Nanobody recognition of a YkgJ family cysteine cluster protein

Target, a YkgJ family cysteine cluster protein: MYTEIKFQCEIFCSSVCCGGATILTANEIGRLFKFFPITAGFRKIHPVSSSHKVYLQDFAIVYGGFYIIGDFIAGNRLKRRCRMLKESLCSIHGELKPLQCRIIPFSVTFPEDFQALVIAEKRKGAFRACKGFKEKAPLVWNGQLIEPELKENFYKLRENLIFQRNMMEKIFFSFKNTPQFKKFINAEEGLFEVPLLPEVIDEICEITGIQNRTEFLKVQKTLFINELVAGGIKNSLFIDALNAIERFKI

Starting nanobody, numbered sequentially along its chain: QVQLQESGGGLVAAGGSLRLSCAASGNMIEYMITGWYRQAPGKERELVASITPRNSTDYADSVKGRFTISRDNAKNTVYLAMASLKPEDTAVYYCAAKLYLPGSRDTRNPERWLYWGQGTQVTVSS

Predicted complex (target, then binder):
Amino acid sequence: MYTEIKFQCEIFCSSVCCGGATILTANEIGRLFKFFPITAGFRKIHPVSSSHKVYLQDFAIVYGGFYIIGDFIAGNRLKRRCRMLKESLCSIHGELKPLQCRIIPFSVTFPEDFQALVIAEKRKGAFRACKGFKEKAPLVWNGQLIEPELKENFYKLRENLIFQRNMMEKIFFSFKNTPQFKKFINAEEGLFEVPLLPEVIDEICEITGIQNRTEFLKVQKTLFINELVAGGIKNSLFIDALNAIERFKI
Amino acid sequence: QVQLQESGGGLVAAGGSLRLSCAASGNMIEYMITGWYRQAPGKERELVASITPRNSTDYADSVKGRFTISRDNAKNTVYLAMASLKPEDTAVYYCAAKLYLPGSRDTRNPERWLYWGQGTQVTVSS
Repeated sequence: MYTEIKFQCEIFCSSVCCGGATILTANEIGRLFKFFPITAGFRKIHPVSSSHKVYLQDFAIVYGGFYIIGDFIAGNRLKRRCRMLKESLCSIHGELKPLQCRIIPFSVTFPEDFQALVIAEKRKGAFRACKGFKEKAPLVWNGQLIEPELKENFYKLRENLIFQRNMMEKIFFSFKNTPQFKKFINAEEGLFEVPLLPEVIDEICEITGIQNRTEFLKVQKTLFINELVAGGIKNSLFIDALNAIERFKI
Repeated sequence: QVQLQESGGGLVAAGGSLRLSCAASGNMIEYMITGWYRQAPGKERELVASITPRNSTDYADSVKGRFTISRDNAKNTVYLAMASLKPEDTAVYYCAAKLYLPGSRDTRNPERWLYWGQGTQVTVSS
């Protein structure tokens, strides 16, 4: 078990963490909706302690005996690569970078004191090829998050998850009669992804200053089409998202 | 740190039964995937059975129908009831635990388990 974590992302990294789902929050969409086609995703988190259970109650949907995290998902996974990677460099590094990307290797769905356990597990799996855990890297965790900007981004991300929980509940339960929802609820894990709802798009526009639903959907339609054309691959979620957009008469 | 302590091993005749227990520190059984591995002399550790906090179970094909894994959250203990024992069940049996995370459901790779007991010997005589 780690008592300290030293971490810094490598320049020209193979981008193992960028090969997974990129999480956005509603508060971030104003600056990011022009870069990513956006859907909603739901995943299960199993508490690892009673204190973790309390931690999750602020932002998780509690349903069917599960704690479910709802996120906005950047649709960028045609070949398990983020669309913002240009020759192994993030083209939106800096202030446009999503909060989740800025808190790597940490997981906002776990309290600070459980981060060593989560990272140990991730290093045996999703982070197995990650080269950021090098001996010369800066110290970032010693039982708690100690780098100030990292800690600020971590808790800003948590606050954004708390803020958006009701939006995510609306989306989640609007699909409750679908076979995909039933399959998700009956499994112990999995990912449930769906298009955004019109009323949630309106809420996002209101909080982010995007002029209206039509502006959002026109940009999103172009991004979904470009991703399908560039990939040359059927993506049923993206096709469903385009069909949903077409129903909104934009 | 989480600690796991096995008990209930021993010598038993073929066709007999044993019940292994694994006592855990803290509230681990409620929150973690737990299970039993075994290692016979000269062989690699293999999964015998696993159980999740939601009581979803997985068994090695060689023990299906003969072994039953169960857990008791109040006693913070996981059990392996072994029946119709065969000489080929002779091994050191290890209790193990891992985090119940998305993508960590691979219970058949011993490298993915975080906590291990010291092991208890089961010997099945012919």

Every structure and outcome here is a computed prediction, not a laboratory measurement.

Candidate 1. Tyr31Arg changes a CDR1 residue whose ring lies against the target's Pro47, Val48, Ser49 and Lys53 and hydrogen-bonds to the Ser50 backbone. It ranks far worse than the starting design. No reliable binding pose emerges, probably because arginine gives up the aromatic surface and brings a positive charge toward Lys53.

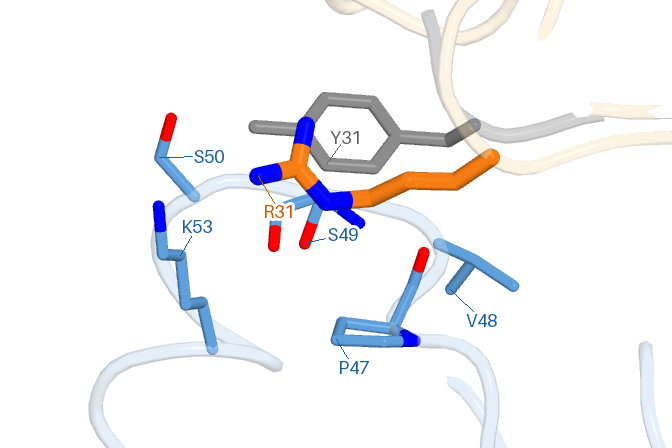
Tyr31Arg beside the target's Pro47, Val48, Ser49, Ser50 and Lys53, with the old side chain in gray, the new one in orange and target residues in blue. Each close-up shows one of several predicted models, with close polar atoms joined by dashes; the text goes by what most predictions agree on, which may be fewer bonds.

Candidate 2. Arg112Ser, in CDR3, replaces a side chain that forms a salt bridge with the target's Glu121 and rests against Lys124. The change is predicted to be deleterious. The complex cannot be placed with confidence, and serine is presumably too short to supply either contact.

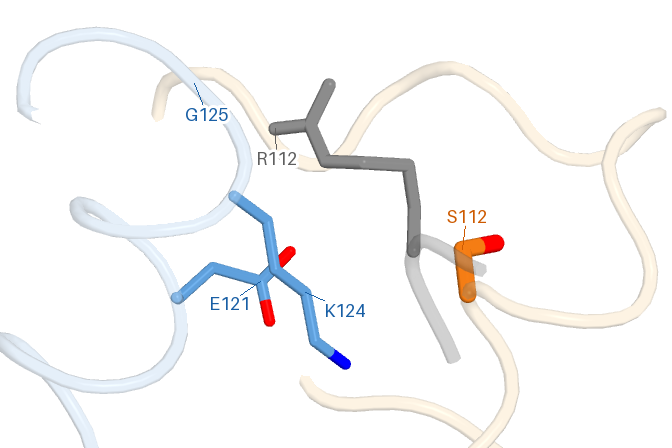
Arg112Ser near the target's Glu121, Lys124 and Gly125.

Candidate 3. Ser56Arg + Arg112Asp alters the same arginine along with a CDR2 serine that hydrogen-bonds to the target's Glu188. The pair ranks lower, again without a dependable pose. Aspartate may repel the target's Glu121, and arginine may crowd the serine's site, but the two effects cannot be separated.

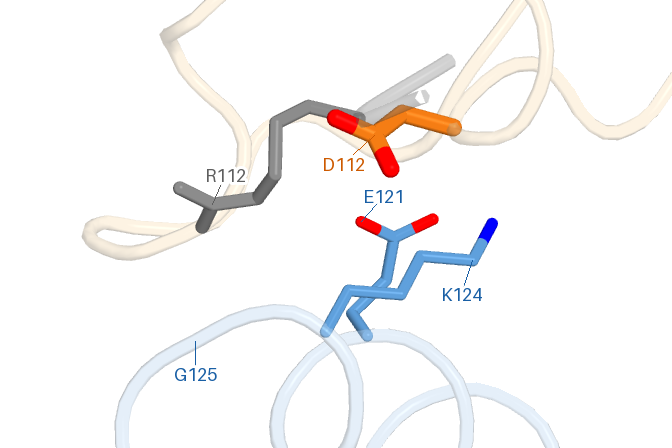
Arg112Asp near the target's Glu121, Lys124 and Gly125.

Candidate 4. Gly103Asp adds an acidic side chain where the CDR3 backbone hydrogen-bonds to the target's Glu189. It is predicted to be neutral and is not kept. The aspartate makes no consistent contact, and a few other interactions lapse, suggesting that this backbone bond is dispensable.

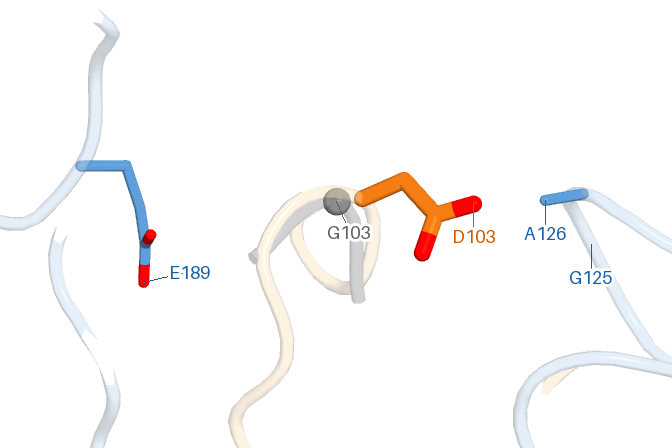
Gly103Asp with the target's Gly125, Ala126 and Glu189.

Candidate 5. Tyr31Leu + Ser104Tyr changes the ring beside the target's Pro47 to Ser50 and a CDR3 serine that touches the target's Glu121. The candidate underperforms badly in silico, and its pose is uncertain. Leucine may cover the target loop less well than a flat ring, although the added bulk at binder position 104 could also be responsible.

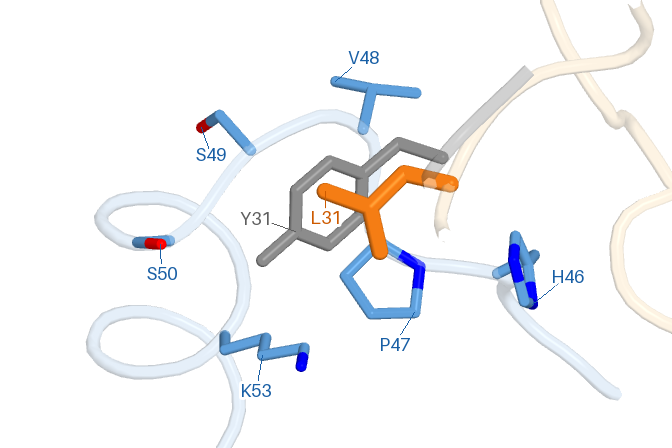
Tyr31Leu with the target's His46 to Ser50 and Lys53.

Candidate 6. Tyr31Trp + Pro102Asn replaces that same tyrosine and a CDR3 proline that only grazes the target's Lys44, Ile45 and Glu189. The pair ranks better and becomes the running best. Tryptophan spans the target's Pro47 to Ser50 and Lys53, while asparagine hydrogen-bonds to the Gly190 backbone. The binder's Leu99 and Ser104 gain backbone hydrogen bonds, though its Glu30 loses a salt bridge to the target's Lys53. The broader ring, the new polar contact or both could account for the gain.

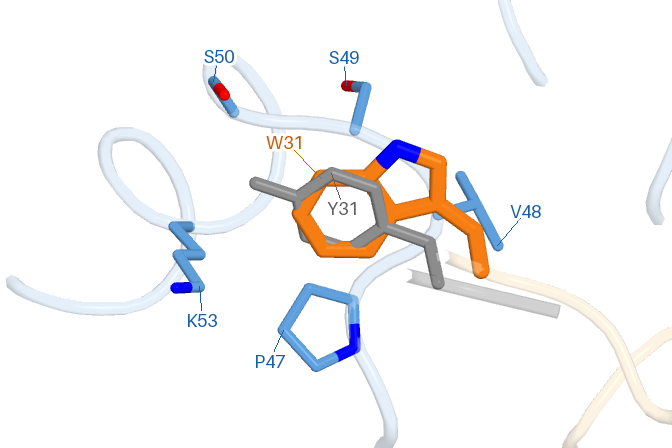
Tyr31Trp with the target's Pro47, Val48, Ser49, Ser50 and Lys53.

Candidate 7. Leu99Asn + Ser104Tyr changes two CDR3 residues. The leucine lies against the target's Leu117 and Glu121, with a backbone hydrogen bond to the latter, and the serine's backbone now bonds to the target's Glu189. The combination is expected to hurt. Asparagine retains only packing with Glu121, and tyrosine settles against the target's Glu188, which loses its contacts with the binder's Thr52. Reduced nonpolar contact with the target helix is a plausible cause, as is the rearrangement around Glu188.

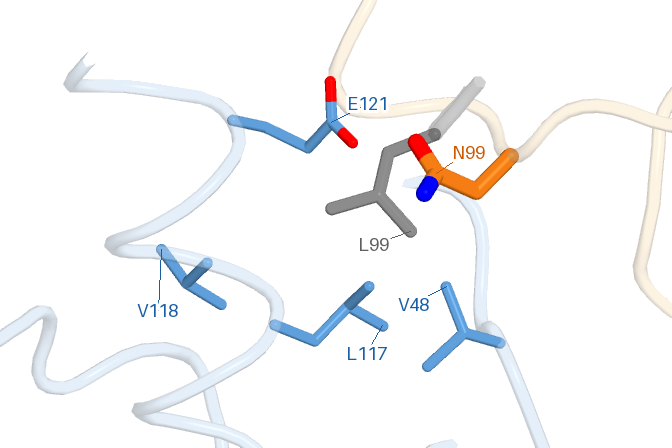
Leu99Asn with the target's Val48, Leu117, Val118 and Glu121.

Candidate 8. Glu111Asp + Leu114Ala shortens two CDR3 side chains: a glutamate that brushes the target's Lys124, and a leucine seated on Ala120, Glu121 and Lys124. It ranks below the running best. Aspartate remains peripheral, alanine has no lasting contact, and the binder's Lys98 and Leu99 lose interactions with the target's Glu121, although Arg112 regains a salt bridge there. Removing the leucine's packing is the likelier cause.

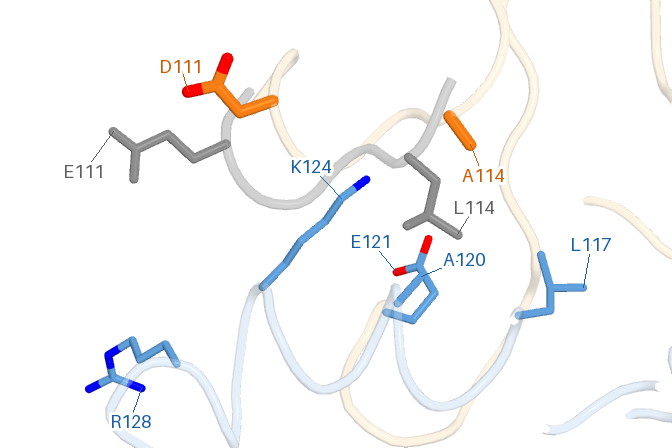
Glu111Asp + Leu114Ala with the target's Leu117, Ala120, Glu121, Lys124 and Arg128.

Candidate 9. Asn102Ser + Arg112Leu replaces the asparagine bonded to the target's Gly190 backbone and the arginine, which now rests on the target's Lys124 and hydrogen-bonds to its backbone. The pair underperforms in silico. Both new residues merely skim the target, and the binder's Lys98 loses its salt bridge. Serine probably lacks the reach, and leucine the side-chain donor, to preserve the hydrogen bonds.

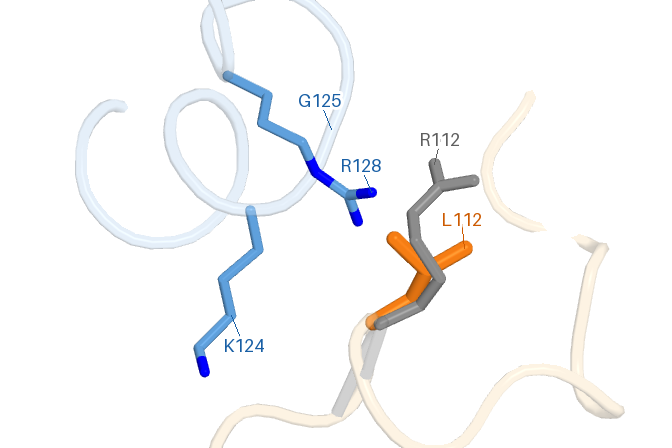
Arg112Leu near the target's Lys124, Gly125 and Arg128.

Candidate 10. Ser104Thr adds a methyl group to the residue whose backbone bonds to the target's Glu189. It ranks about level with the running best and is not adopted. Threonine trades that bond for contact with the target's Glu121, apparently an even exchange.

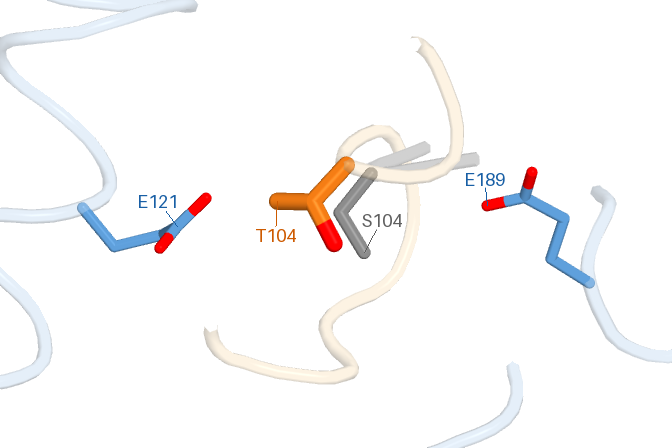
Ser104Thr with the target's Glu121 and Glu189.

Candidate 11. Tyr100Leu replaces a CDR3 ring that lies against the target's His46 and Glu188 and hydrogen-bonds to Glu188. The change is predicted to be beneficial and joins Trp31 and Asn102 in the running best. Leucine keeps the His46 contact and meets the target's Glu189, while the binder's Lys98 gains packing against the target's Glu121. The smaller side chain may let the loop seat more comfortably, outweighing the lost hydrogen bond.

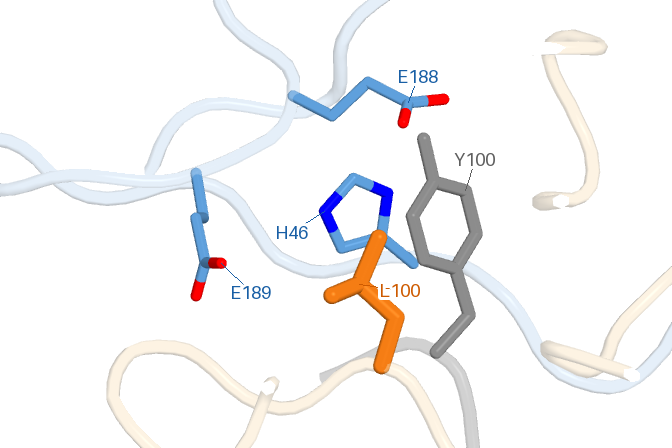
Tyr100Leu with the target's His46, Glu188 and Glu189.

Candidate 12. Arg105Tyr + Arg112Tyr changes two CDR3 arginines. The first forms salt bridges with the target's Glu188 and Glu189, while the second holds the target's Lys124 but lies near the like charge of Arg128. The candidate ranks far lower. Tyr105 touches Glu189 and bonds to it through the backbone, and Tyr112 rests on Lys124 and hydrogen-bonds to Arg128. These neutral contacts seem a poor substitute for the salt bridges and the bond to the Lys124 backbone.

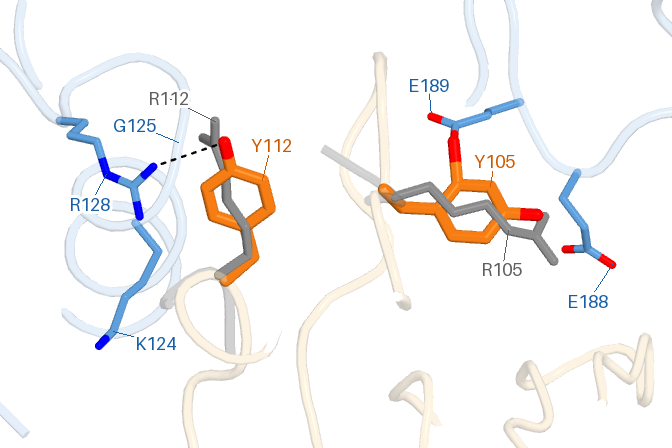
Arg105Tyr + Arg112Tyr with the target's Lys124, Gly125, Arg128, Glu188 and Glu189.

Candidate 13. Arg112Tyr alone replaces the arginine bonded to the target's Lys124 backbone. It ranks worse, though less severely than candidate 12, implying that Arg105Tyr added to that loss. The tyrosine lies against the target's Lys124 and Arg128 and hydrogen-bonds to the latter. These contacts look favorable and do not readily explain the result, but the lost backbone bond or positive charge may matter more.

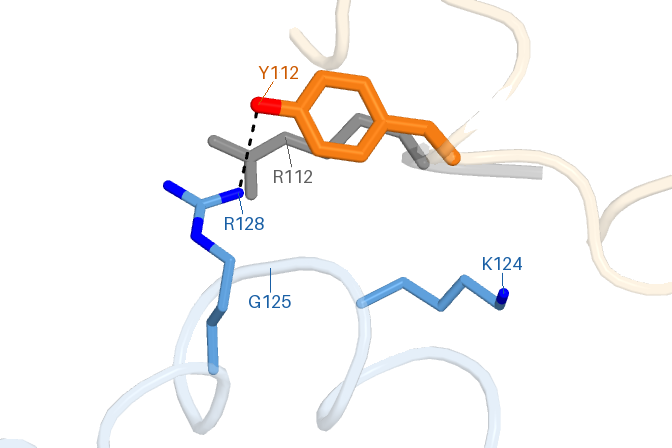
Arg112Tyr with the target's Lys124, Gly125 and Arg128.

Candidate 14. Ser104Thr + Arg105Tyr alters a serine now only loosely touching the target's Glu121 and Glu189, and the arginine paired with Glu188 and Glu189. The pair is predicted to be deleterious. Threonine stays marginal, tyrosine contacts both Glu188 and Glu189 without salt bridges, and the binder's Asn102 loses its bond to the target's Gly190 as Gly103 gains one. Since Ser104Thr was neutral in an earlier background, the missing positive charge is the likelier cause.

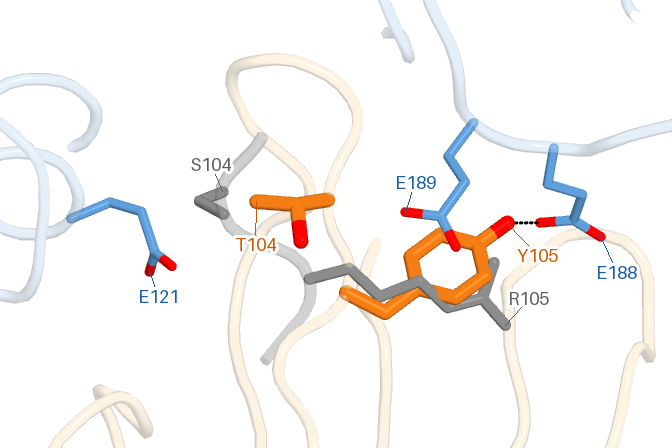
Ser104Thr + Arg105Tyr with the target's Glu121, Glu188 and Glu189.

Candidate 15. Leu114Ile moves the branch point of the side chain seated on the target's Ala120, Glu121 and Lys124. It is expected to hurt. Isoleucine keeps the first two contacts but loses Lys124, suggesting that shape matters here as well as hydrophobicity.

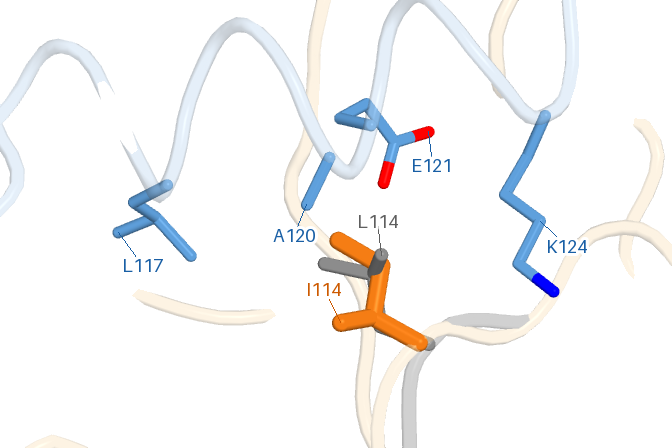
Leu114Ile with the target's Leu117, Ala120, Glu121 and Lys124.

The best design overall is candidate 11, carrying Tyr31Trp + Tyr100Leu + Pro102Asn. It ranks far better than the start, and its modelled interface is moderately confident.

Final sequence: QVQLQESGGGLVAAGGSLRLSCAASGNMIEWMITGWYRQAPGKERELVASITPRNSTDYADSVKGRFTISRDNAKNTVYLAMASLKPEDTAVYYCAAKLLLNGSRDTRNPERWLYWGQGTQVTVSS

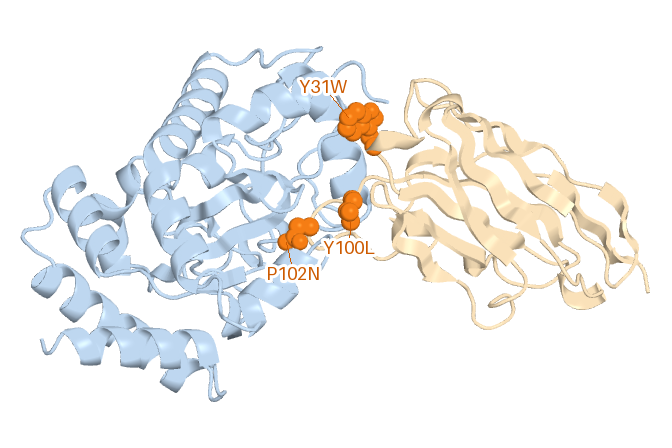
The final complex, with the target in pale blue, the binder in pale orange and side chains that differ from the start as orange spheres.

The predictions favor a broad aromatic residue at binder position 31, over the target's Pro47 to Lys53, and leucine over tyrosine at position 100, beside the target's His46. Along the target helix from Leu117 to Lys124, they favor leucines at binder positions 99 and 114 and arginine at 112. At the target's acidic Glu188 and Glu189, they favor the positive charge of the binder's Arg105, with Asn102 reaching the adjacent Gly190 backbone, although the gain from Asn102 is never separated from that of Trp31. The binder's Thr52, Arg54, Lys98, Leu101 and Tyr115 also make modelled contacts but are untested.

Aspartate at binder position 103 and threonine at 104 are tolerated without predicted benefit. The predictions argue against arginine at 31 and against replacing Arg112 or reshaping Leu114. On the evidence of paired changes, they also discourage leucine at 31, a polar side chain at 99, tyrosine at 104 and loss of the charge at 105.